Q: The target is a bacterial GAF domain-containing protein.

Target sequence: MTPEAIIEDRRFQETLDKIRKEEGYDFAAIAFYESNKPSSPIKWHYVSGNKNNRFKLIILRKGRGLAGTVMKTGKRMVIANVGLALGPEEKIDYPILLSESLTAVLAVPLWYKNQVYGVLLFGQRDGRPLPKIFDNDDIQRKFGIFNDDK

Starting minibinder sequence: MKKEIFEELRRYLEGASEEEYIAFLRRQADFEPTEEDASENLGAFFALVDAVLAGEPKSFEALKRRARRALEQ

Modelled complex:
Amino acid sequence: MTPEAIIEDRRFQETLDKIRKEEGYDFAAIAFYESNKPSSPIKWHYVSGNKNNRFKLIILRKGRGLAGTVMKTGKRMVIANVGLALGPEEKIDYPILLSESLTAVLAVPLWYKNQVYGVLLFGQRDGRPLPKIFDNDDIQRKFGIFNDDK
Amino acid sequence: MKKEIFEELRRYLEGASEEEYIAFLRRQADFEPTEEDASENLGAFFALVDAVLAGEPKSFEALKRRARRALEQ
């Protein structure tokens, strides 16, 4: 599966919309690496429940921002209260949180053949809590193209 | 389009009052981007817009430094 084939899969949008609504999130999004190169930029490709289209302006690098950090570490990230966890200057490095007014987030890595190629983000606004956290493998299976190497 | 935004930002960074600067940033809130608009500099500018509109006064100075650095590229 190439990055281009993953990006063009229309079922990502439908699945993202369904999971966001069923699990009770205000916002959801998927980011991908744009290429196979080590310095590849990362962009948000699918969004659900967005307040605006500013996600289209966001370009991240590995290790930078929410998506870049998850893609570097391969570990999910939970920020139960953005206002308590991040100071004002730190929030600048997480533009999706600012543009979408998110107060809590869960970000999980998307794996293919032992490599992280993307990030799935769920978020809440207005101090709403994150629903109970799901197992990462269960979330990935709902998108239908992950873990097929096994 | 993005050069025009950065030229206006430069003017406001050099001479506008804080109130005028905030008003300028609020006018940018309705900007509708396309895939062609994406750049690290424009993304950084809109993170600045959103931080200021969210009432993050301490981030204001850090964002001004970041915006000035981006304009010099």
């Amino acid at each position: 599966m190439t990055p281009e084939a993953i990006i063009e899969d229309r079922r990502f949008q439908e699945t993202l919309d369904k999971i966001r609504k069923e699990e009770g999130y205000d916002f959801a999004a998927i980011a991908f690496y744009e290429s196979n190169k080590p310095s590849s930029p990362i962009k948000w490709h699918y969004v659900s429940g967005n307040k605006n289209n500013r996600f289209k302006l966001i370009i991240l690098r590995k290790g930078r921002g929410l998506a870049g950090t998850v893609m570097k570490t391969g570990k999910r990230m939970v920020i139960a209260n953005v206002g308590l966890a991040l100071g004002p200057e730190e929030k600048i490095d997480y533009p999706i949180l600012l543009s979408e007014s998110l107060t809590a987030v869960l970000a999980v890595p998307l794996w293919y053949k032992n490599q992280v190629y993307g990030v799935l983000l769920f978020g809440q606004r207005d101090g709403r809590p994150l629903p109970k956290i799901f197992d990462n493998d269960d979330i990935q299976r709902k998108f239908g193209i992950f873990n097929d190497d096994k | 389009m993005k050069k025009e935004i950065f030229e206006e930002l430069r003017r406001y960074l050099e001479g506008a009052s804080e109130e005028e600067y905030i008003a300028f940033l609020r006018r940018q809130a309705d900007f509708e981007p396309t895939e062609e608009d994406a750049s690290e500099n424009l993304g950084a500018f809109f993170a600045l817009v959103d931080a200021v509109l969210a009432g993050e006064p301490k981030s204001f100075e850090a964002l001004k430094r970041r915006a000035r650095r981006a304009l010099e590229q």

A: All structures and outcomes discussed here are computed predictions, not measurements.

Q: The first step is G43L, in the binder's third helix, where Gly43 only grazes target Leu57. Would this variant be predicted to bind less well than the starting design?

A: Yes, less well. The model cannot place the binder with confidence, so there are no reliable contacts to explain the loss. The starting design stays.

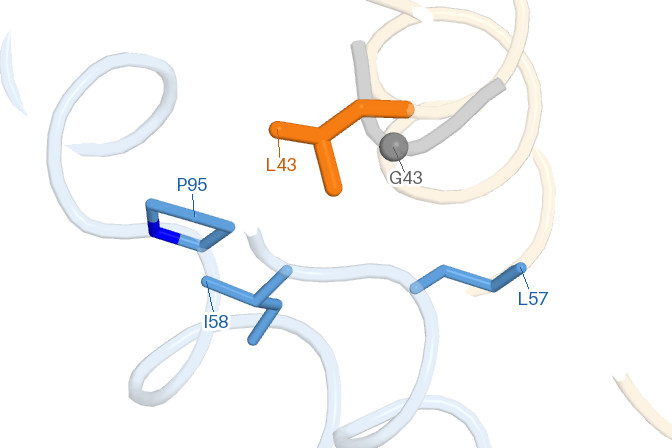
G43L, with the old residue in gray, the new one in orange, and target Leu57, Ile58 and Pro95 in blue. Only one of the repeated predictions is pictured each time, with dashes for its possible hydrogen bonds; the description keeps to bonds found in a majority of the models.

Q: Binder Phe46, in the same helix, rests against target Arg54 and Leu57. Which way, if any, does predicted binding move with F46W?

A: Downward, so Phe46 stays. No reliable bound arrangement emerges; the larger ring may not fit where phenylalanine does.

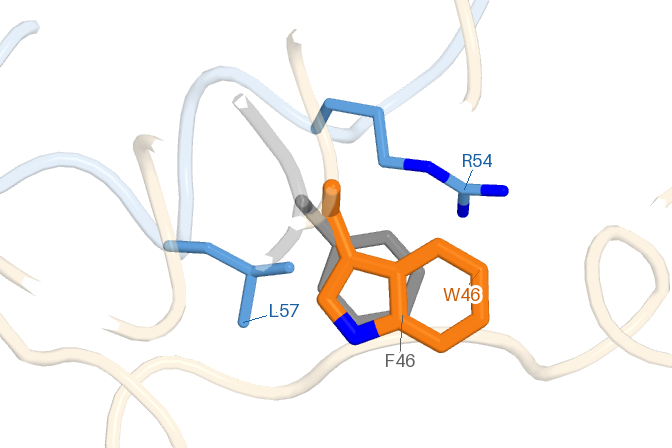
F46W beside target Arg54 and Leu57.

Q: Lys58, in a binder loop, touches target Pro88. Is predicted binding preserved, improved or reduced following K58I?

A: Greatly improved, making this the best design so far. Binder Ile58 keeps target Pro88 and adds target Ile92, and a branched hydrocarbon probably suits this nonpolar patch better than a charged lysine. Binder Leu48, Glu56 and Pro57 also gain contacts in that region, although Ala29 loses its backbone hydrogen bond to target Arg54.

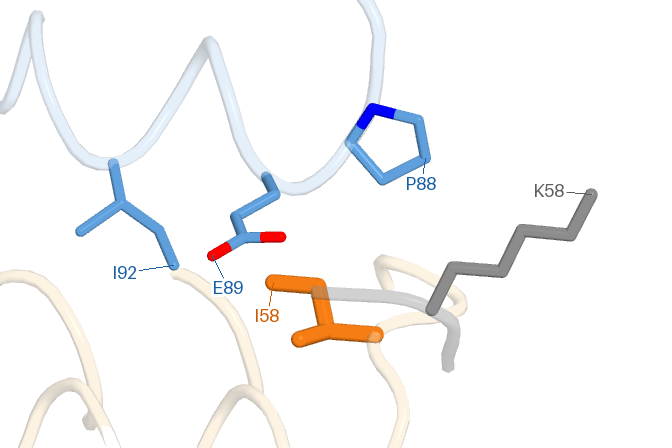
K58I with target Pro88, Glu89 and Ile92.

Q: With K58I carried forward, binder Glu40 in the third helix lies against target Ile59 and forms a salt bridge with target Arg61. Would E40Q be expected to bind less well?

A: No, about as well, and Glu40 is kept. The neutral glutamine only brushes those two residues, which suggests that this salt bridge contributes little.

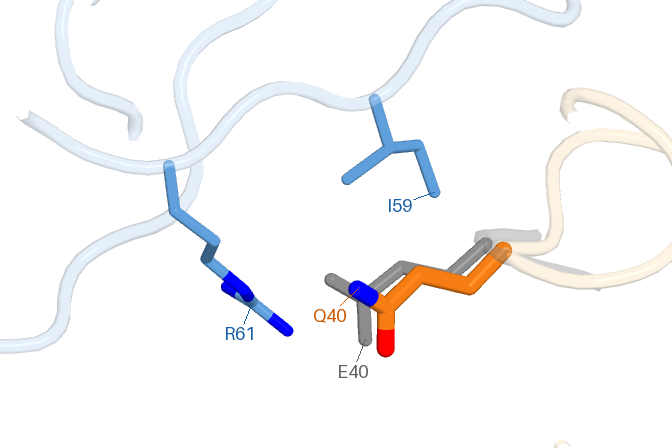
E40Q near target Ile59 and Arg61.

Q: Binder Ala38 sits in a loop against target Ile59. What is the direction of any predicted change with A38Y?

A: Downward: binding deteriorates, and the replacement is dropped. The tyrosine meets target Lys43 and Lys56 instead of Ile59, while binder Glu35 loses its packing against that Lys56. Trading a compact nonpolar contact for flexible lysines may be unfavorable.

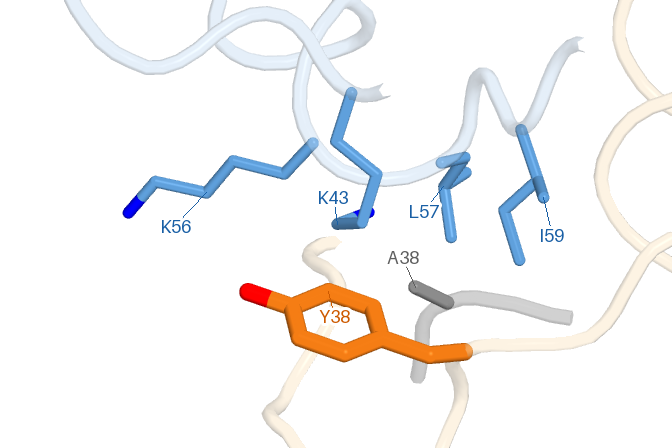
A38Y among target Lys43, Lys56, Leu57 and Ile59.

Q: Ala29, in the binder's second helix, now only skims target Arg54. Does A29L preserve, improve or reduce modelled binding?

A: It reduces it sharply, so Ala29 stays. The complex is too uncertain to read contacts from, though a lack of room for leucine is one possibility.

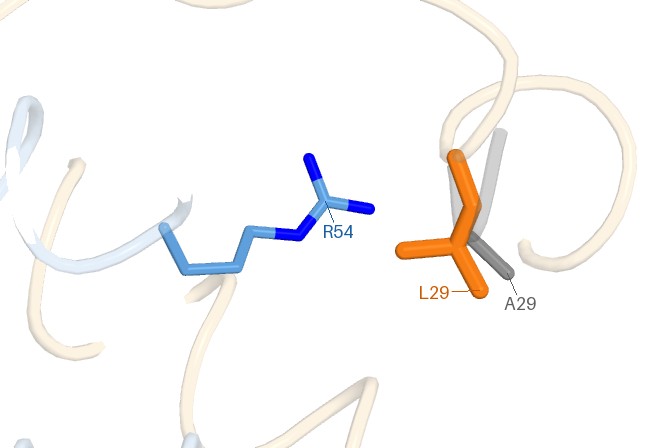
A29L next to target Arg54.

Q: Binder Arg66, in the fourth helix, forms salt bridges with target Glu89 and Asp93, hydrogen-bonds to the backbone of that Glu89, and leans on target Ile92. Would R66F be predicted to bind less well?

A: Yes, far less well, and Arg66 remains. Phenylalanine keeps only the Ile92 contact. The likely cost is the loss of a positive partner for the two acidic target residues.

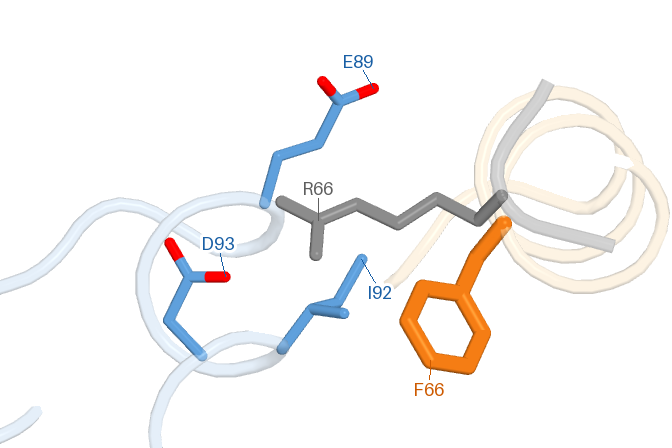
R66F facing target Glu89, Ile92 and Asp93.

Q: Its neighbor in the binder, Ala67, has no steady contact with the target. Which way, if any, does computed binding shift with A67G?

A: Upward, by a large margin, and this becomes the best design so far. Gly67 makes no steady contact either. Elsewhere, binder Ala51 gains target Leu98, while binder Pro33, Leu48 and Glu56 shed contacts. Glycine might let the helices settle differently, but the contacts do not explain the gain.

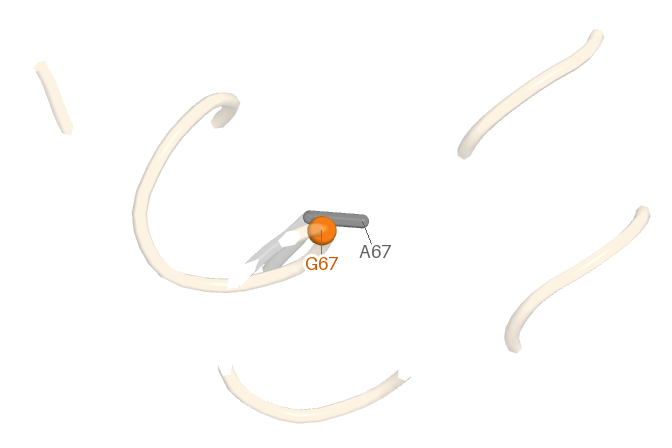
A67G, with no target residue close enough to be drawn.

Q: The binder now carries K58I/A67G, and its Gly43 still grazes target Leu57. Is predicted binding preserved, improved or reduced following G43W?

A: Preserved, and Gly43 is kept. Tryptophan spreads over target Leu57, Ile58, Ile59, Leu60 and Pro95 and hydrogen-bonds to the Ile59 backbone. Binder Ala38 and Glu40 lose their hold on that Ile59, which may cancel the benefit. Since the smaller leucine fares worse, albeit in the starting design, size alone does not seem to govern this position.

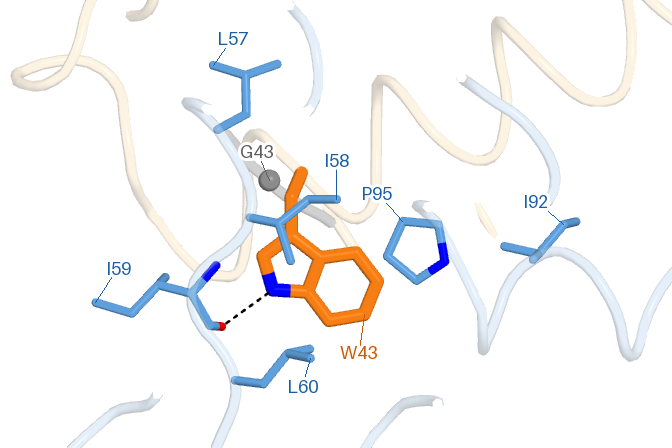
G43W with target Leu57, Ile58, Ile59, Leu60, Ile92 and Pro95.

Q: Binder Glu56, in a loop, touches target Pro88 and Lys91 and pairs with the lysine's charge. Would E56F be expected to bind less well than the best design so far?

A: Yes, much less well, so it is set aside. Phenylalanine touches both residues and target Leu98 too, but cannot form the salt bridge. The added nonpolar contact apparently does not make up for it.

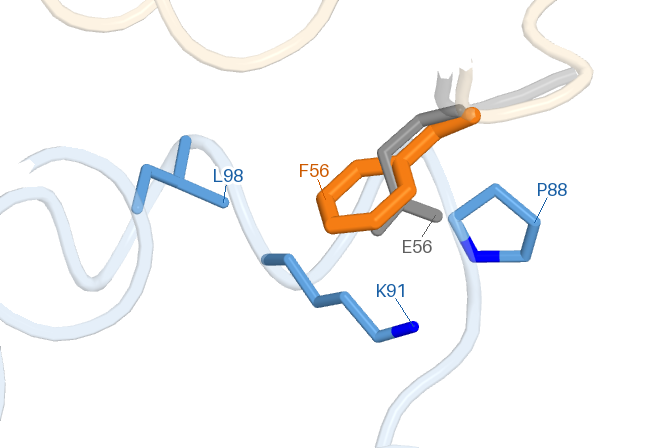
E56F beside target Pro88, Lys91 and Leu98.

Q: Glu35, in a binder loop, just reaches target Lys56. In which direction, if any, does E35L move predicted binding?

A: In neither, and Glu35 stays. Leucine settles against that lysine, and binder Ala38 picks up target Leu57, but this extra packing seems to be worth little.

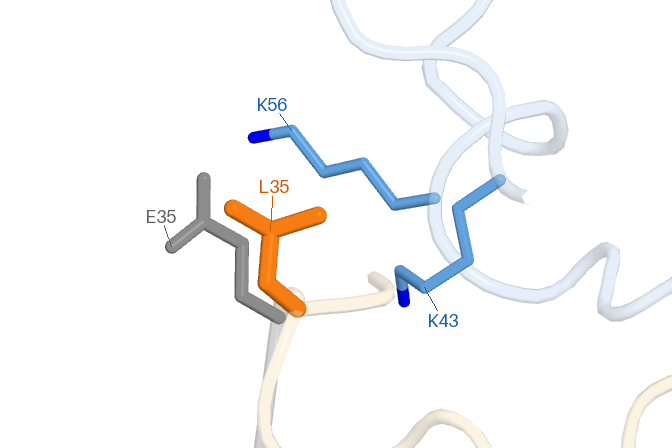
E35L near target Lys43 and Lys56.

Q: Binder Ala51, in the third helix, nestles against target Ile92 and Leu98. Is modelled binding preserved, improved or reduced by A51Q?

A: Greatly reduced, so Ala51 is retained. Glutamine keeps both contacts and adds a hydrogen bond to the backbone of target Pro88. However, binder Pro57 and Ile58 both come off that proline, suggesting that the longer side chain displaces their loop.

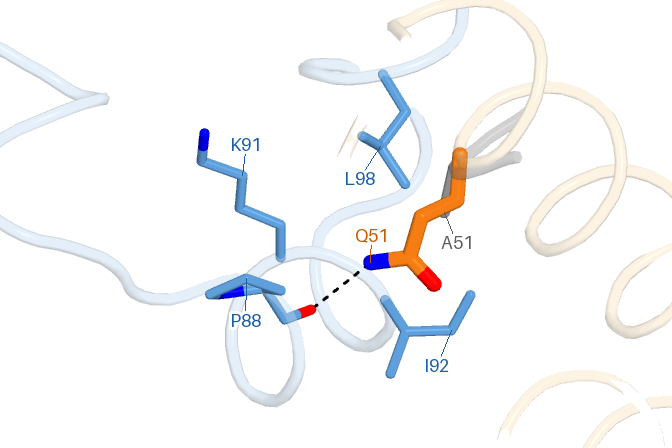
A51Q among target Pro88, Lys91, Ile92 and Leu98.

Q: A51Y puts a ring in place of the same alanine, by target Ile92 and Leu98. Would it be predicted to bind less well than the best design so far?

A: Yes, less well, and alanine again stays. Tyrosine keeps those contacts and adds target Glu89, but binder Glu56, Pro57 and Ile58 all lose target Pro88. Both larger residues seem to gain their own contacts at the loop's expense.

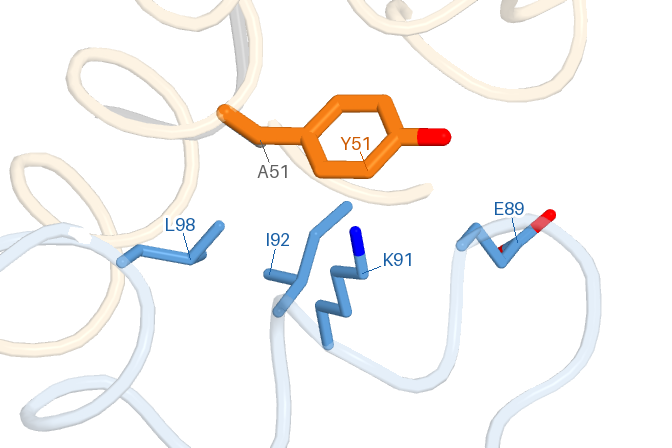
A51Y with target Glu89, Lys91, Ile92 and Leu98.

Q: Binder Pro33 lies in a loop against target Asn53 and Leu57. Which way, if any, does predicted binding go with P33V?

A: Downward, so Pro33 remains. Valine holds both contacts and adds target Lys56, so the contacts offer no clear reason. Proline's ring restricts the backbone and may help hold the loop in shape.

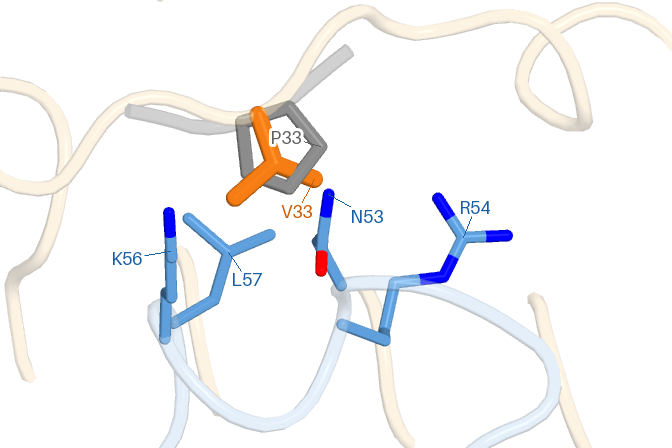
P33V beside target Asn53, Arg54, Lys56 and Leu57.

Q: Back at binder Phe46, which covers target Arg54 and Leu57, does F46I preserve, improve or reduce computed binding?

A: It reduces it greatly, and Phe46 is kept. Isoleucine touches the same residues, but a flat ring probably fits against arginine and leucine better than a branched chain does. Together with F46W, this points to a need for phenylalanine's particular size and shape.

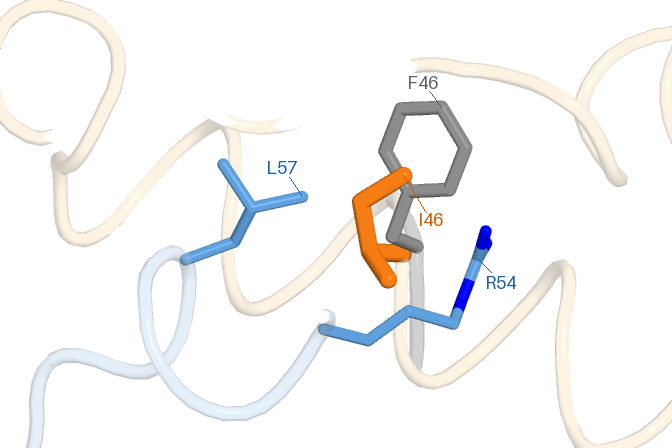
F46I against target Arg54 and Leu57.

Q: Binder Arg66 now rests on target Glu89 and Ile92, with salt bridges to target Glu89 and Asp93. Would R66W be expected to bind less well?

A: Yes, less well, so arginine stays. Tryptophan retains only Ile92, and binder Ile58 loses target Glu89. As with phenylalanine, an aromatic ring appears to be a poor substitute for charge pairing.

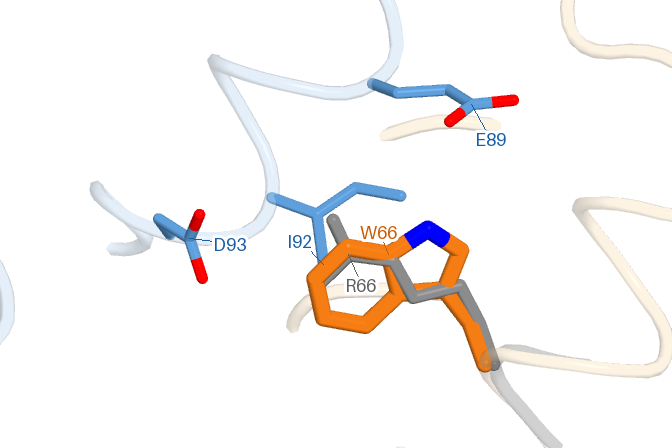
R66W facing target Glu89, Ile92 and Asp93.

Q: E40D shortens the binder glutamate that touches target Ile59 and pairs with target Arg61. What is the direction of any predicted change?

A: There is essentially none, and Glu40 remains. Aspartate keeps the salt bridge but gives up the packing on Ile59. Taken with E40Q, this suggests that neither interaction is decisive.

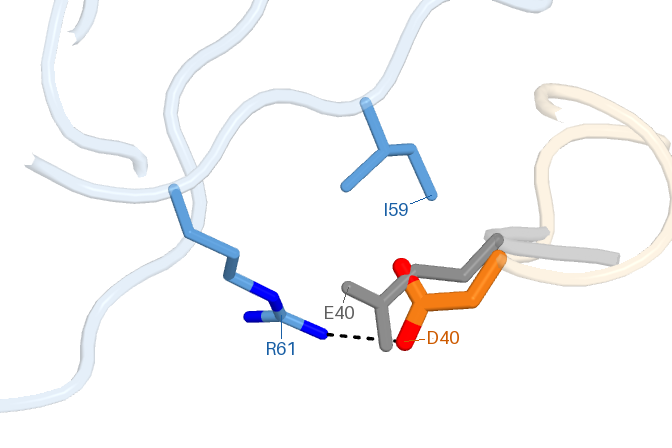
E40D near target Ile59 and Arg61.

Q: Binder Glu56 still contacts target Pro88 and forms its salt bridge with target Lys91. Is predicted binding preserved, improved or reduced following E56M?

A: Much reduced, so Glu56 stays. Methionine reaches target Pro88, Lys91 and Leu98, just as phenylalanine does. Flexible and aromatic nonpolar residues both fare badly, making the missing negative charge the likely cause.

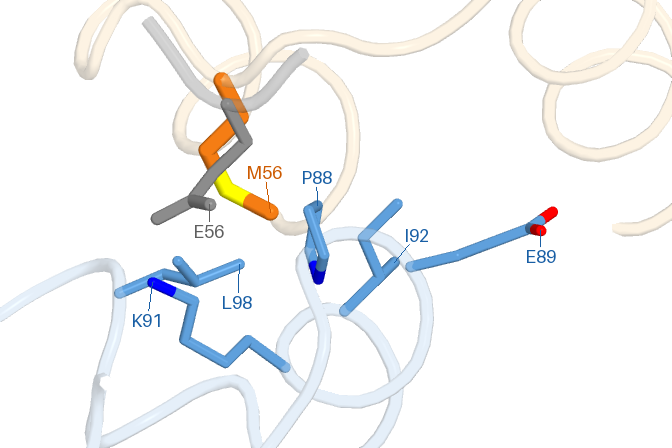
E56M with target Pro88, Glu89, Lys91, Ile92 and Leu98.

Q: Binder Ala47, in the third helix, lightly touches target Ile92, Pro95 and Leu98. Would A47M be predicted to bind less well?

A: Yes, far less well, and it is not kept. Methionine presses on target Pro95, while binder Glu40, Ala51 and Ile58 lose contact with target Ile59, Leu98 and Glu89, respectively. Extra bulk here may shift the binder across much of the interface.

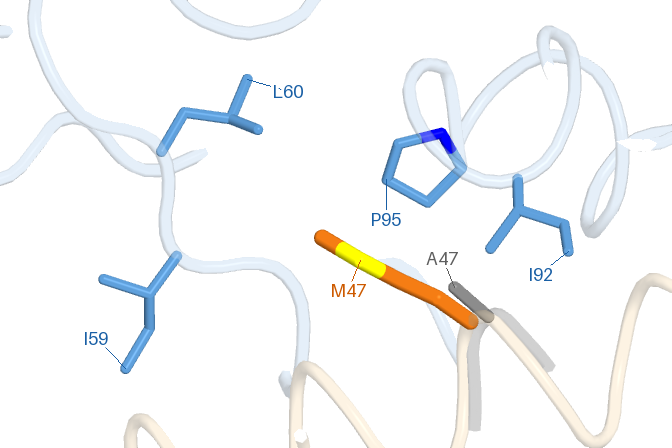
A47M among target Ile59, Leu60, Ile92 and Pro95.

Q: Which design ranks best overall?

A: The K58I/A67G variant, which has a confidently modelled interface and is predicted to bind far better than the start.

Its sequence is: MKKEIFEELRRYLEGASEEEYIAFLRRQADFEPTEEDASENLGAFFALVDAVLAGEPISFEALKRRGRRALEQ

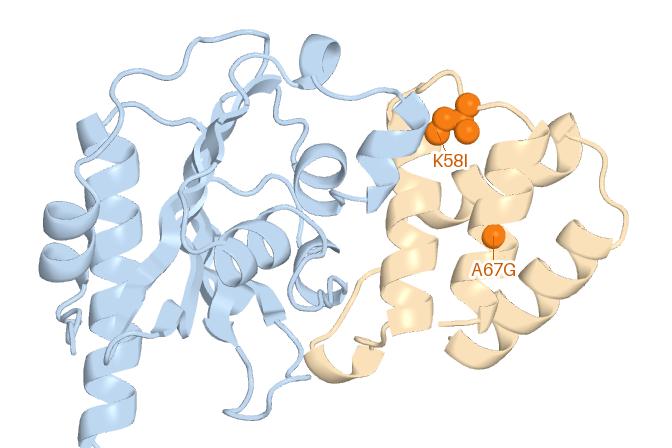
The whole final complex, with the target in pale blue, the binder in pale orange and the K58I/A67G replacements as orange spheres.

Q: What does this target want from a binder?

A: The predictions favor close nonpolar packing supported by specific charge pairs. At the patch formed by target Pro88, Ile92 and Leu98, they favor isoleucine at binder position 58 and a small alanine at 51. Beside it, they favor an acidic residue at binder position 56 for target Lys91, and arginine at binder position 66 for target Glu89 and Asp93.

Around target Asn53, Arg54 and Leu57, the preferred binder residues are Pro33 and Phe46. Binder Asp50 also forms a salt bridge with target Arg54, though no step tests its importance. Glycine is favored over alanine at binder position 67 for unclear reasons, while positions 35 and 40 tolerate the replacements tried, and 43 accepts tryptophan without benefit.

The predictions argue against bulk at binder positions 29, 38, 47 and 51, and against trading the charges at 56 and 66 for nonpolar surface. A side chain that touches more of the target can still lower predicted binding, particularly when a key salt bridge or a neighbor's packing is lost in exchange.